The binder covers a patch on the ribonuclease VapC from Alphaproteobacteria made of one helix, the loop that follows it and residues near both ends of the chain. The effects described here, like the structures, come from computation rather than experiment.

Target sequence: MIHVDTNVIIDVISADSAFYAKSSAALRTLMPGTAAIGPLVYAELATGTTKEDLDRALARLGLPLLSMSDRALYESGQAFAAYRKRGGTRERLLADFLIGAHALIDGTALLTRDPKRYQTAFPDLRVIEP

Starting binder, an 82-residue minibinder: SESEEQRRARMRAWLLGLVKDLQKFAESGDLSWDEIEKLFAQALEQVGLDLEEEVDAILEEGEKKNDPKEAFEKIHEIFAKL

The predicted pose of the binder on its target:
């Protein structure tokens, strides 16, 4: 399963014209049943809409919600701890460690507009840009 | 389990839907010819079809003529025969 990052989904749902075409086309080139989201992506999307509208949008996009394994959870904590040792304090980066570890451990790749956000913590993660 | 005929029909339908969606973005100018070429290459690789050179040639001619409608009609004909 290819995991899809929050920013790609926001581009399509909010119809942001700057990235709508690129993110929509990138999702369209994933065969049905080959892409999914994790719990942190769902939680981030939930800040901007109702549950009914969010679930309907994800169903329309063919993006099921997948659970995280205990290995993915453990590795996200380890990546966050290493980041904090380097002086990192950004709140967004905590969510990124969970998203990155989920894609690395339980998935095959991450589709995102911001590959730099994941490359340092997860050098072995295959990252796809829209 | 899905038969070979069913898999081919599903693949064909998916590719034809992709042609329709990408034609809209090409005609609006929201995606460049190079971006469209990359997207078709990614889709063809995913389904294991050796059609990239033929599709690229059609897109290159369409860019030269500035005629996305003709280019996408030709690609549609190719995929419809799969």
């Amino acid at each position: 399963m290819i995991h899809v990052d929050t920013n790609v989904i926001i581009d399509v749902i909010s119809a942001d014209s700057a990235f709508y075409a690129k993110s929509s086309a990138a999702l369209r080139t994933l065969m049905p049943g080959t892409a999914a989201i994790g719990p942190l992506v769902y939680a981030e999307l939930a800040t901007g809409t109702t549950k009914e509208d969010l679930d309907r949008a994800l169903a329309r996009l063919g993006l099921p919600l997948l659970s995280m394994s205990d290995r993915a959870l453990y590795e996200s904590g380890q990546a966050f701890a290493a980041y904090r040792k380097r002086g990192g304090t950004r709140e967004r980066l905590l969510a990124d460690f969970l998203i990155g570890a989920h894609a690395l451990i339980d998935g095959t790749a991450l589709l995102t507009r911001d590959p730099k956000r994941y490359q340092t913590a997860f050098p072995d993660l295959r990252v796809i840009e829209p | 389990s899905e038969s070979e005929e069913q898999r081919r029909a599903r693949m064909r339908a998916w590719l034809l839907g992709l042609v329709k969606d990408l034609q809209k973005f090409a005609e609006s100018g929201d995606l460049s010819w190079d971006e469209i070429e990359k997207l078709f290459a990614q889709a063809l690789e995913q389904v294991g079809l050796d059609l990239e050179e033929e599709v690229d040639a059609i897109l290159e001619e369409g860019e030269k003529k500035n005629d996305p409608k003709e280019a996408f009609e030709k690609i549609h004909e190719i995929f419809a025969k799969l």

Each round makes substitutions in the template, the best binder so far, and is judged against it.

## Round 1: position 46

Gln46Trp replaces a glutamine in the binder's second helix that hydrogen-bonds to the backbone of target Thr29 and Met31 and rests against the latter. The variant scores far below the template and cannot be placed reliably. A bulky indole probably cannot reproduce the amide's bonds.

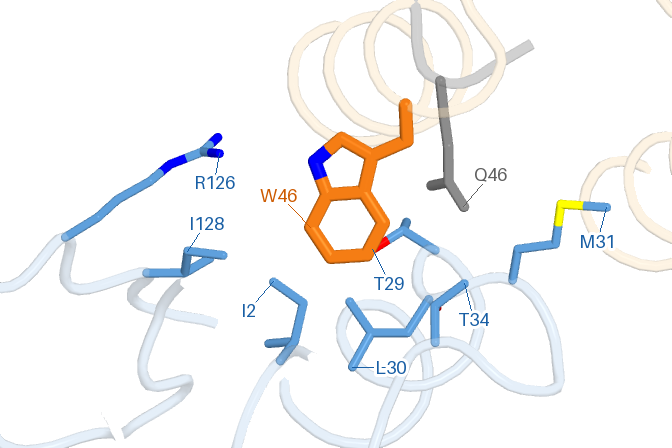
Gln46Trp near target Thr29, Leu30 and Met31, with the old side chain gray, the new one orange and target residues blue. These views use one predicted model apiece and draw its polar contacts as dashes; a bond that most other predictions lack is treated as absent in the text.

## Round 2: positions 18 and 31

Leu18Met + Leu31Val changes a first-helix leucine lying against target Arg28 and a loop leucine touching target Ala21 and Lys22. The pair is predicted to diminish binding. The binding mode is uncertain, and neither substitution can be blamed alone.

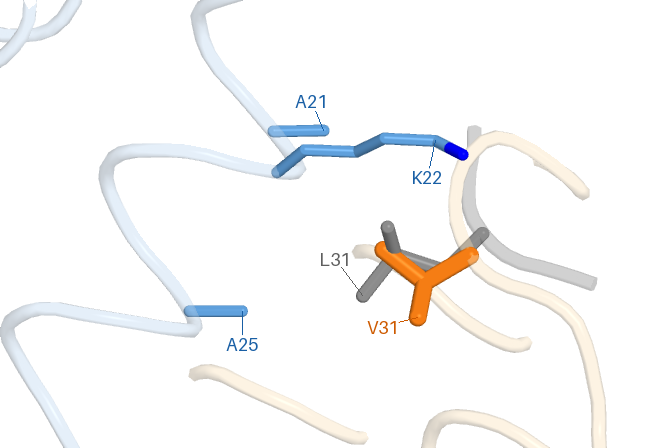
Leu31Val beside target Ala21, Lys22 and Ala25.

## Round 3: position 46

Gln46Leu puts a hydrocarbon in place of the amide bonded to the backbone of target Thr29 and Met31. Predicted affinity decreases, and no dependable complex emerges. Leucine is near glutamine in size, so the missing polar group is the likely cause.

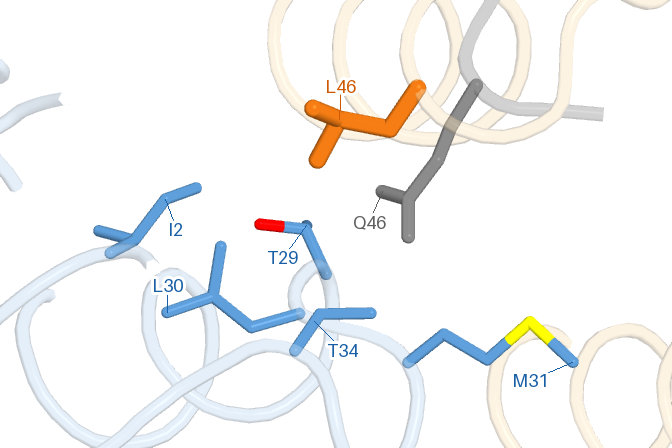
Gln46Leu near target Thr29, Leu30 and Met31.

## Round 4: position 46

Gln46Asn shortens the same backbone-bonding side chain by one carbon. The modelled interface improves, and this variant becomes the template. Asn46 keeps the bond to target Thr29 but releases target Met31, which binder Arg10 and Met11 now touch. A compact amide may preserve the polar anchor while making room for the first helix.

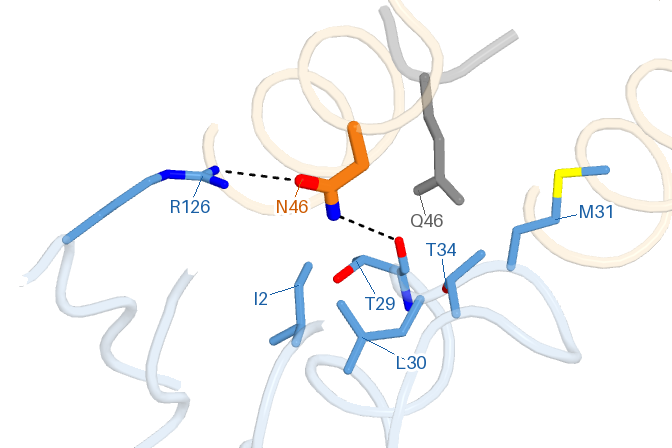
Gln46Asn near target Ile2, Thr29, Met31 and Arg126.

## Round 5: position 18

Leu18Tyr brings an aromatic ring to the position lying against target Arg28. Predicted affinity decreases sharply. With no trustworthy model of the complex, crowding by the ring is only a plausible explanation.

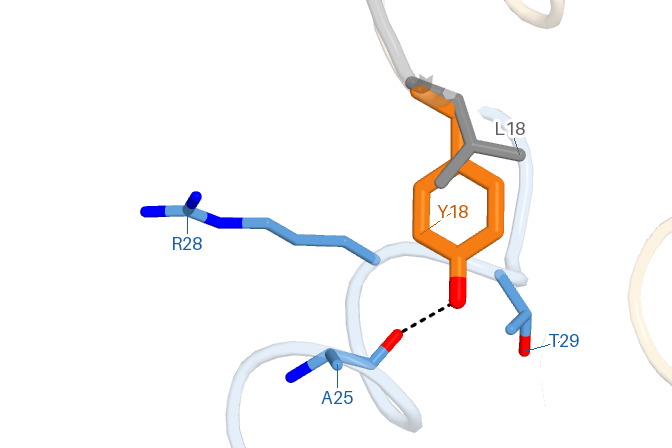
Leu18Tyr beside target Ala25, Arg28 and Thr29.

## Round 6: position 18

Lys takes the place of that same Arg28-facing leucine in Leu18Lys. The variant scores far below the template, and its placement is unresolved. Charge repulsion from the target arginine may contribute, but the tyrosine result suggests that losing leucine's compact, nonpolar shape also matters.

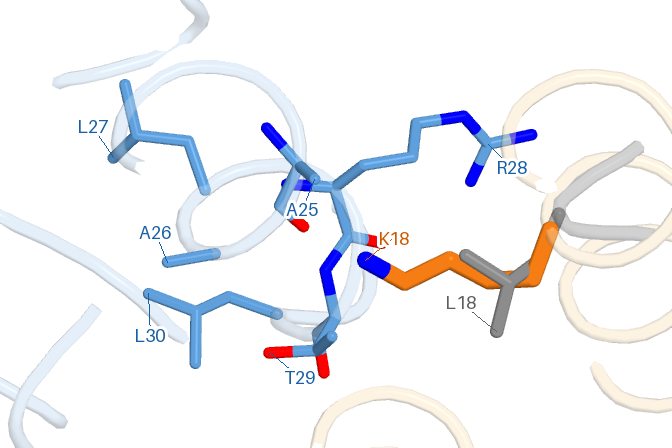
Leu18Lys, laid onto the earlier design's pose, near target Ala25, Arg28 and Thr29.

## Round 7: positions 31 and 43

Leu31Ile + Ala43Val alters the loop contact with target Ala21 and Lys22 and a second-helix contact with target Thr29. The modelled interface deteriorates. Ile31 only grazes target Ala21 and Ala25, Val43 stays on target Thr29, and binder Trp14 loses its hydrogen bond to the backbone of target Arg28. Branching near the backbone may fit poorly at either site.

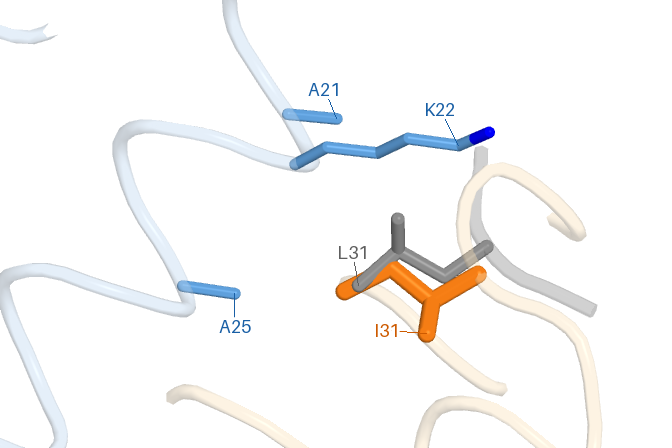
Leu31Ile beside target Ala21, Lys22 and Ala25.

## Round 8: position 14

Trp14Met replaces a first-helix tryptophan that spans target Arg28 through Pro32 and bonds to the Arg28 backbone. Predicted affinity is essentially unchanged, and the template stays. Met14 reaches only target Met31 and Pro32, but binder Leu18 picks up target Thr29, which may partly compensate.

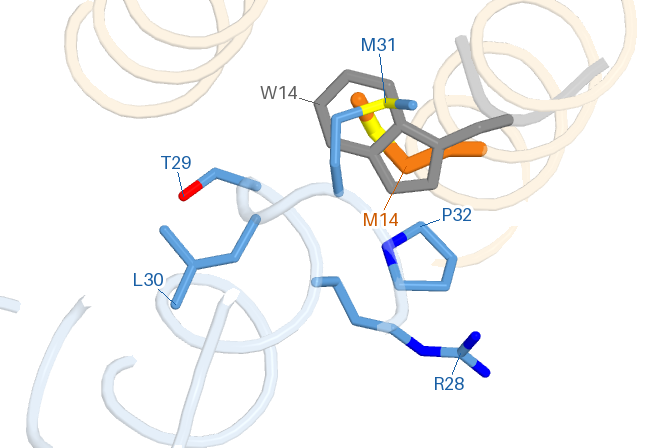
Trp14Met along target Arg28 through Pro32.

## Round 9: positions 39 and 43

Leu39Met + Ala43Leu changes two second-helix residues that meet target Thr29, with Leu39 also covering target Ala25 and Ala26. The combination is predicted to diminish binding greatly. No credible arrangement results; longer side chains may hold the helices apart, though their separate effects are unknown.

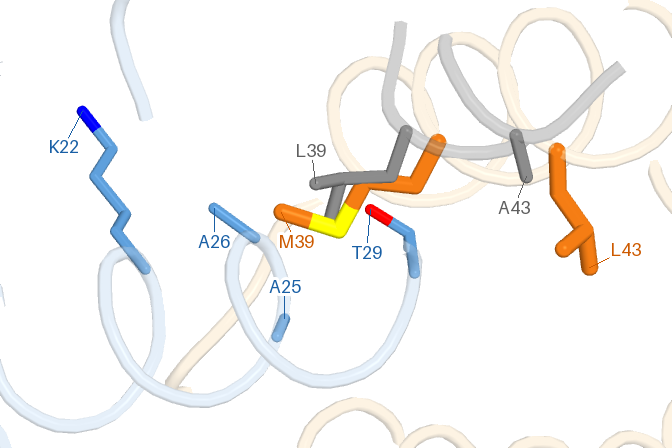
Leu39Met + Ala43Leu facing target Lys22, Ala25, Ala26 and Thr29.

## Round 10: position 10

Arg10Ile swaps out a first-helix arginine resting on target Met31. This design scores below the template. Ile10 hardly reaches that methionine, binder Met11 loses it too, and binder Glu45 gives up its salt bridge with target Arg126. Arginine's length probably matters more here than added hydrophobicity.

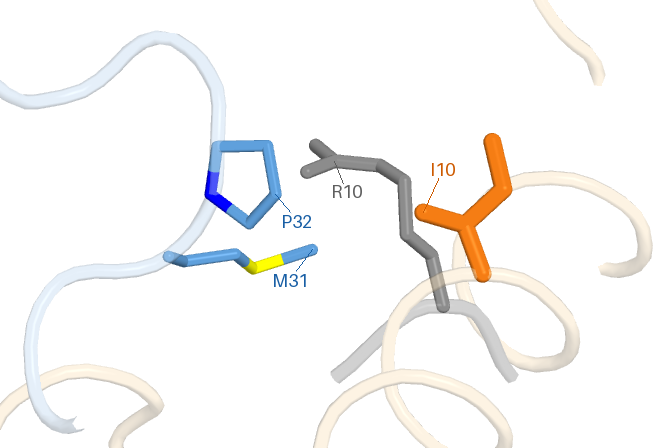
Arg10Ile beside target Met31 and Pro32.

## Round 11: positions 14 and 38

Trp14Tyr + Lys38Glu changes the tryptophan spanning target Arg28 through Pro32 and a second-helix lysine bonded to the backbone of target Glu129. Predicted affinity decreases. Tyr14 bonds to the backbone of target Thr29 instead and covers less of the loop, while Glu38 finds no lasting partner. Glutamate cannot donate lysine's hydrogen bond and may be repelled by target Glu129, but either substitution could be responsible.

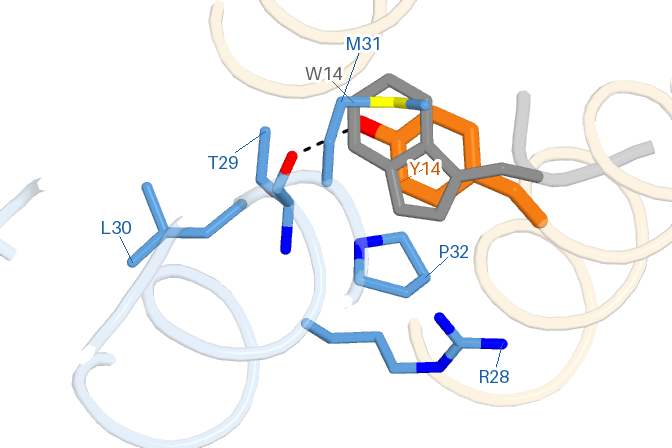
Trp14Tyr along target Arg28 through Pro32.

## Round 12: position 31

Leu31Met makes the loop residue on target Ala21 and Lys22 longer and more flexible. The substitution is predicted to boost binding and enters the template. Binder Met31 itself holds no stable contact, and binder Trp14 loses its backbone bond. However, binder Lys38, Gln42 and Glu45 gain contacts with target Pro130, Ile128 and Arg126, respectively, suggesting a shift toward the target's C-terminal segment.

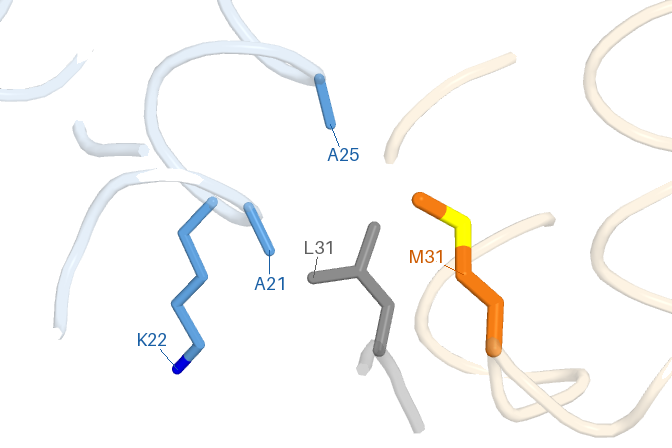
Leu31Met near target Ala21, Lys22 and Ala25.

## Round 13: position 39

Leu39Asn places a small amide where leucine meets target Ala25 and Thr29. The variant scores above the template and replaces it. Asn39 keeps those contacts, binder Trp14 regains its bond to target Arg28, and binder Met31 reaches target Ala25, although binder Asn46 loses some contacts. The smaller side chain may let the helices settle together more comfortably.

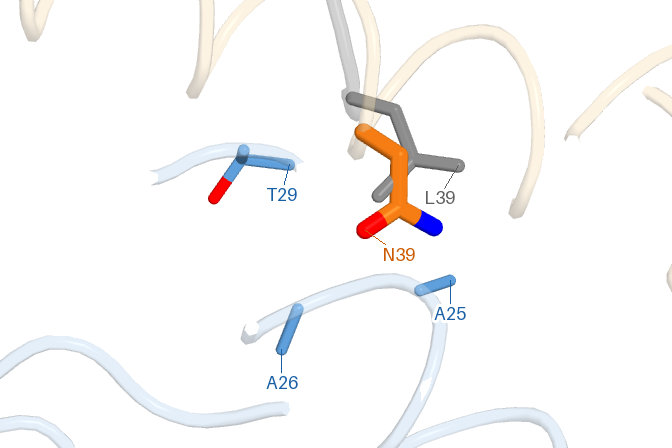
Leu39Asn facing target Ala25, Ala26 and Thr29.

## Round 14: position 45

Glu45Asp shortens the second-helix acid paired with target Arg126. The modelled interface holds level, so the template is retained. Asp45 forms the same salt bridge, suggesting that either length serves.

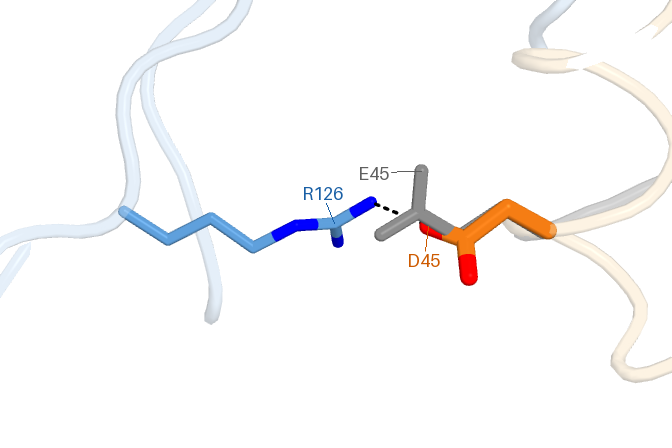
Glu45Asp beside target Arg126.

## Round 15: position 37

Glu37Gln neutralizes a second-helix residue with no persistent target contact. Predicted affinity hardly moves, and the substitution is not kept. Gln37 also stays clear of the target, which likely explains the indifference.

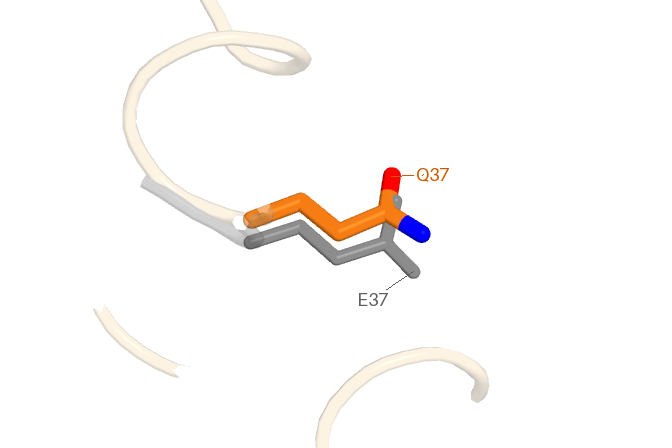
Glu37Gln, with no target residue close enough to be drawn.

## Round 16: positions 31 and 42

Met31Leu + Gln42Asn reverts the loop residue, now on target Ala21 and Ala25, and shortens a second-helix glutamine touching target Thr29 and Ile128. Predicted affinity increases, and both substitutions are kept. Leu31 returns to target Ala21 and Lys22, Asn42 makes only glancing contact, and binder Asn39 gains a hydrogen bond to the backbone of target Ala26. Less bulk at position 42 may permit that bond, but the two changes are not tested separately in this template.

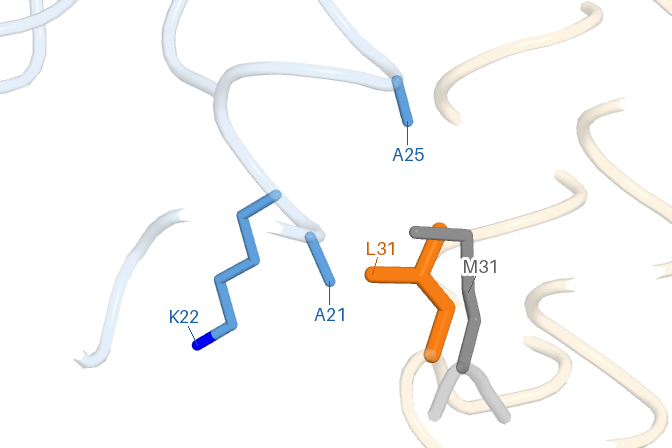
Met31Leu beside target Ala21, Lys22 and Ala25.

## What the target wants

The best design comes from round 16 and carries Leu39Asn + Gln42Asn + Gln46Asn relative to the start. It scores far above the starting binder, with a confidently modelled interface.

Final binder: SESEEQRRARMRAWLLGLVKDLQKFAESGDLSWDEIEKNFANALENVGLDLEEEVDAILEEGEKKNDPKEAFEKIHEIFAKL

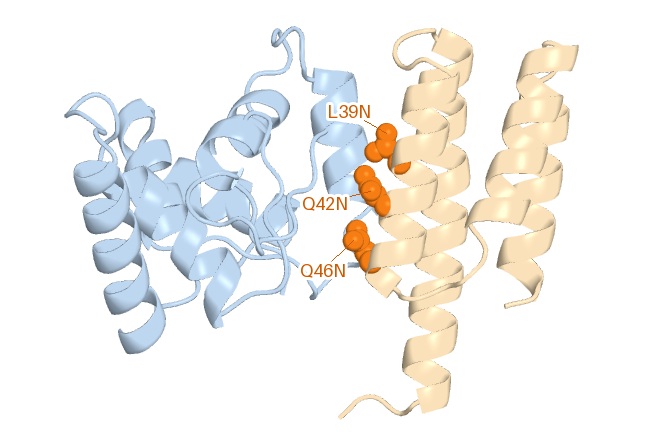
The final complex, with the target pale blue, the binder pale orange and side chains that differ from the start as orange spheres.

The predictions favor small side chains on the second helix around target Thr29. Binder Asn39 and Asn46 bond to the backbone of target Ala26 and Thr29, respectively, and each substitution helps on its own. Asn42 and Ala43 fit this pattern, though those positions change only in pairs.

On the first helix, the models favor Leu18 against target Arg28 and the long Arg10 by target Met31 and Pro32. Trp14 covers that loop broadly, yet methionine does about as well. Loop position 31 accepts leucine or methionine near target Ala21, depending on context.

Charged binder residues line the edges: Asp21 pairs with target Arg28, Glu35 with target Lys22, and either acid at position 45 with target Arg126, while Lys38 bonds to the backbone of target Glu129 and Pro130. Asp21 and Glu35 are never varied, so their value is untested.

The predictions argue against tryptophan or leucine at binder position 46, tyrosine or lysine at 18, and isoleucine at 10. Paired substitutions also caution, less firmly, against valine or isoleucine at 31, larger residues at 43 and an acid at 38.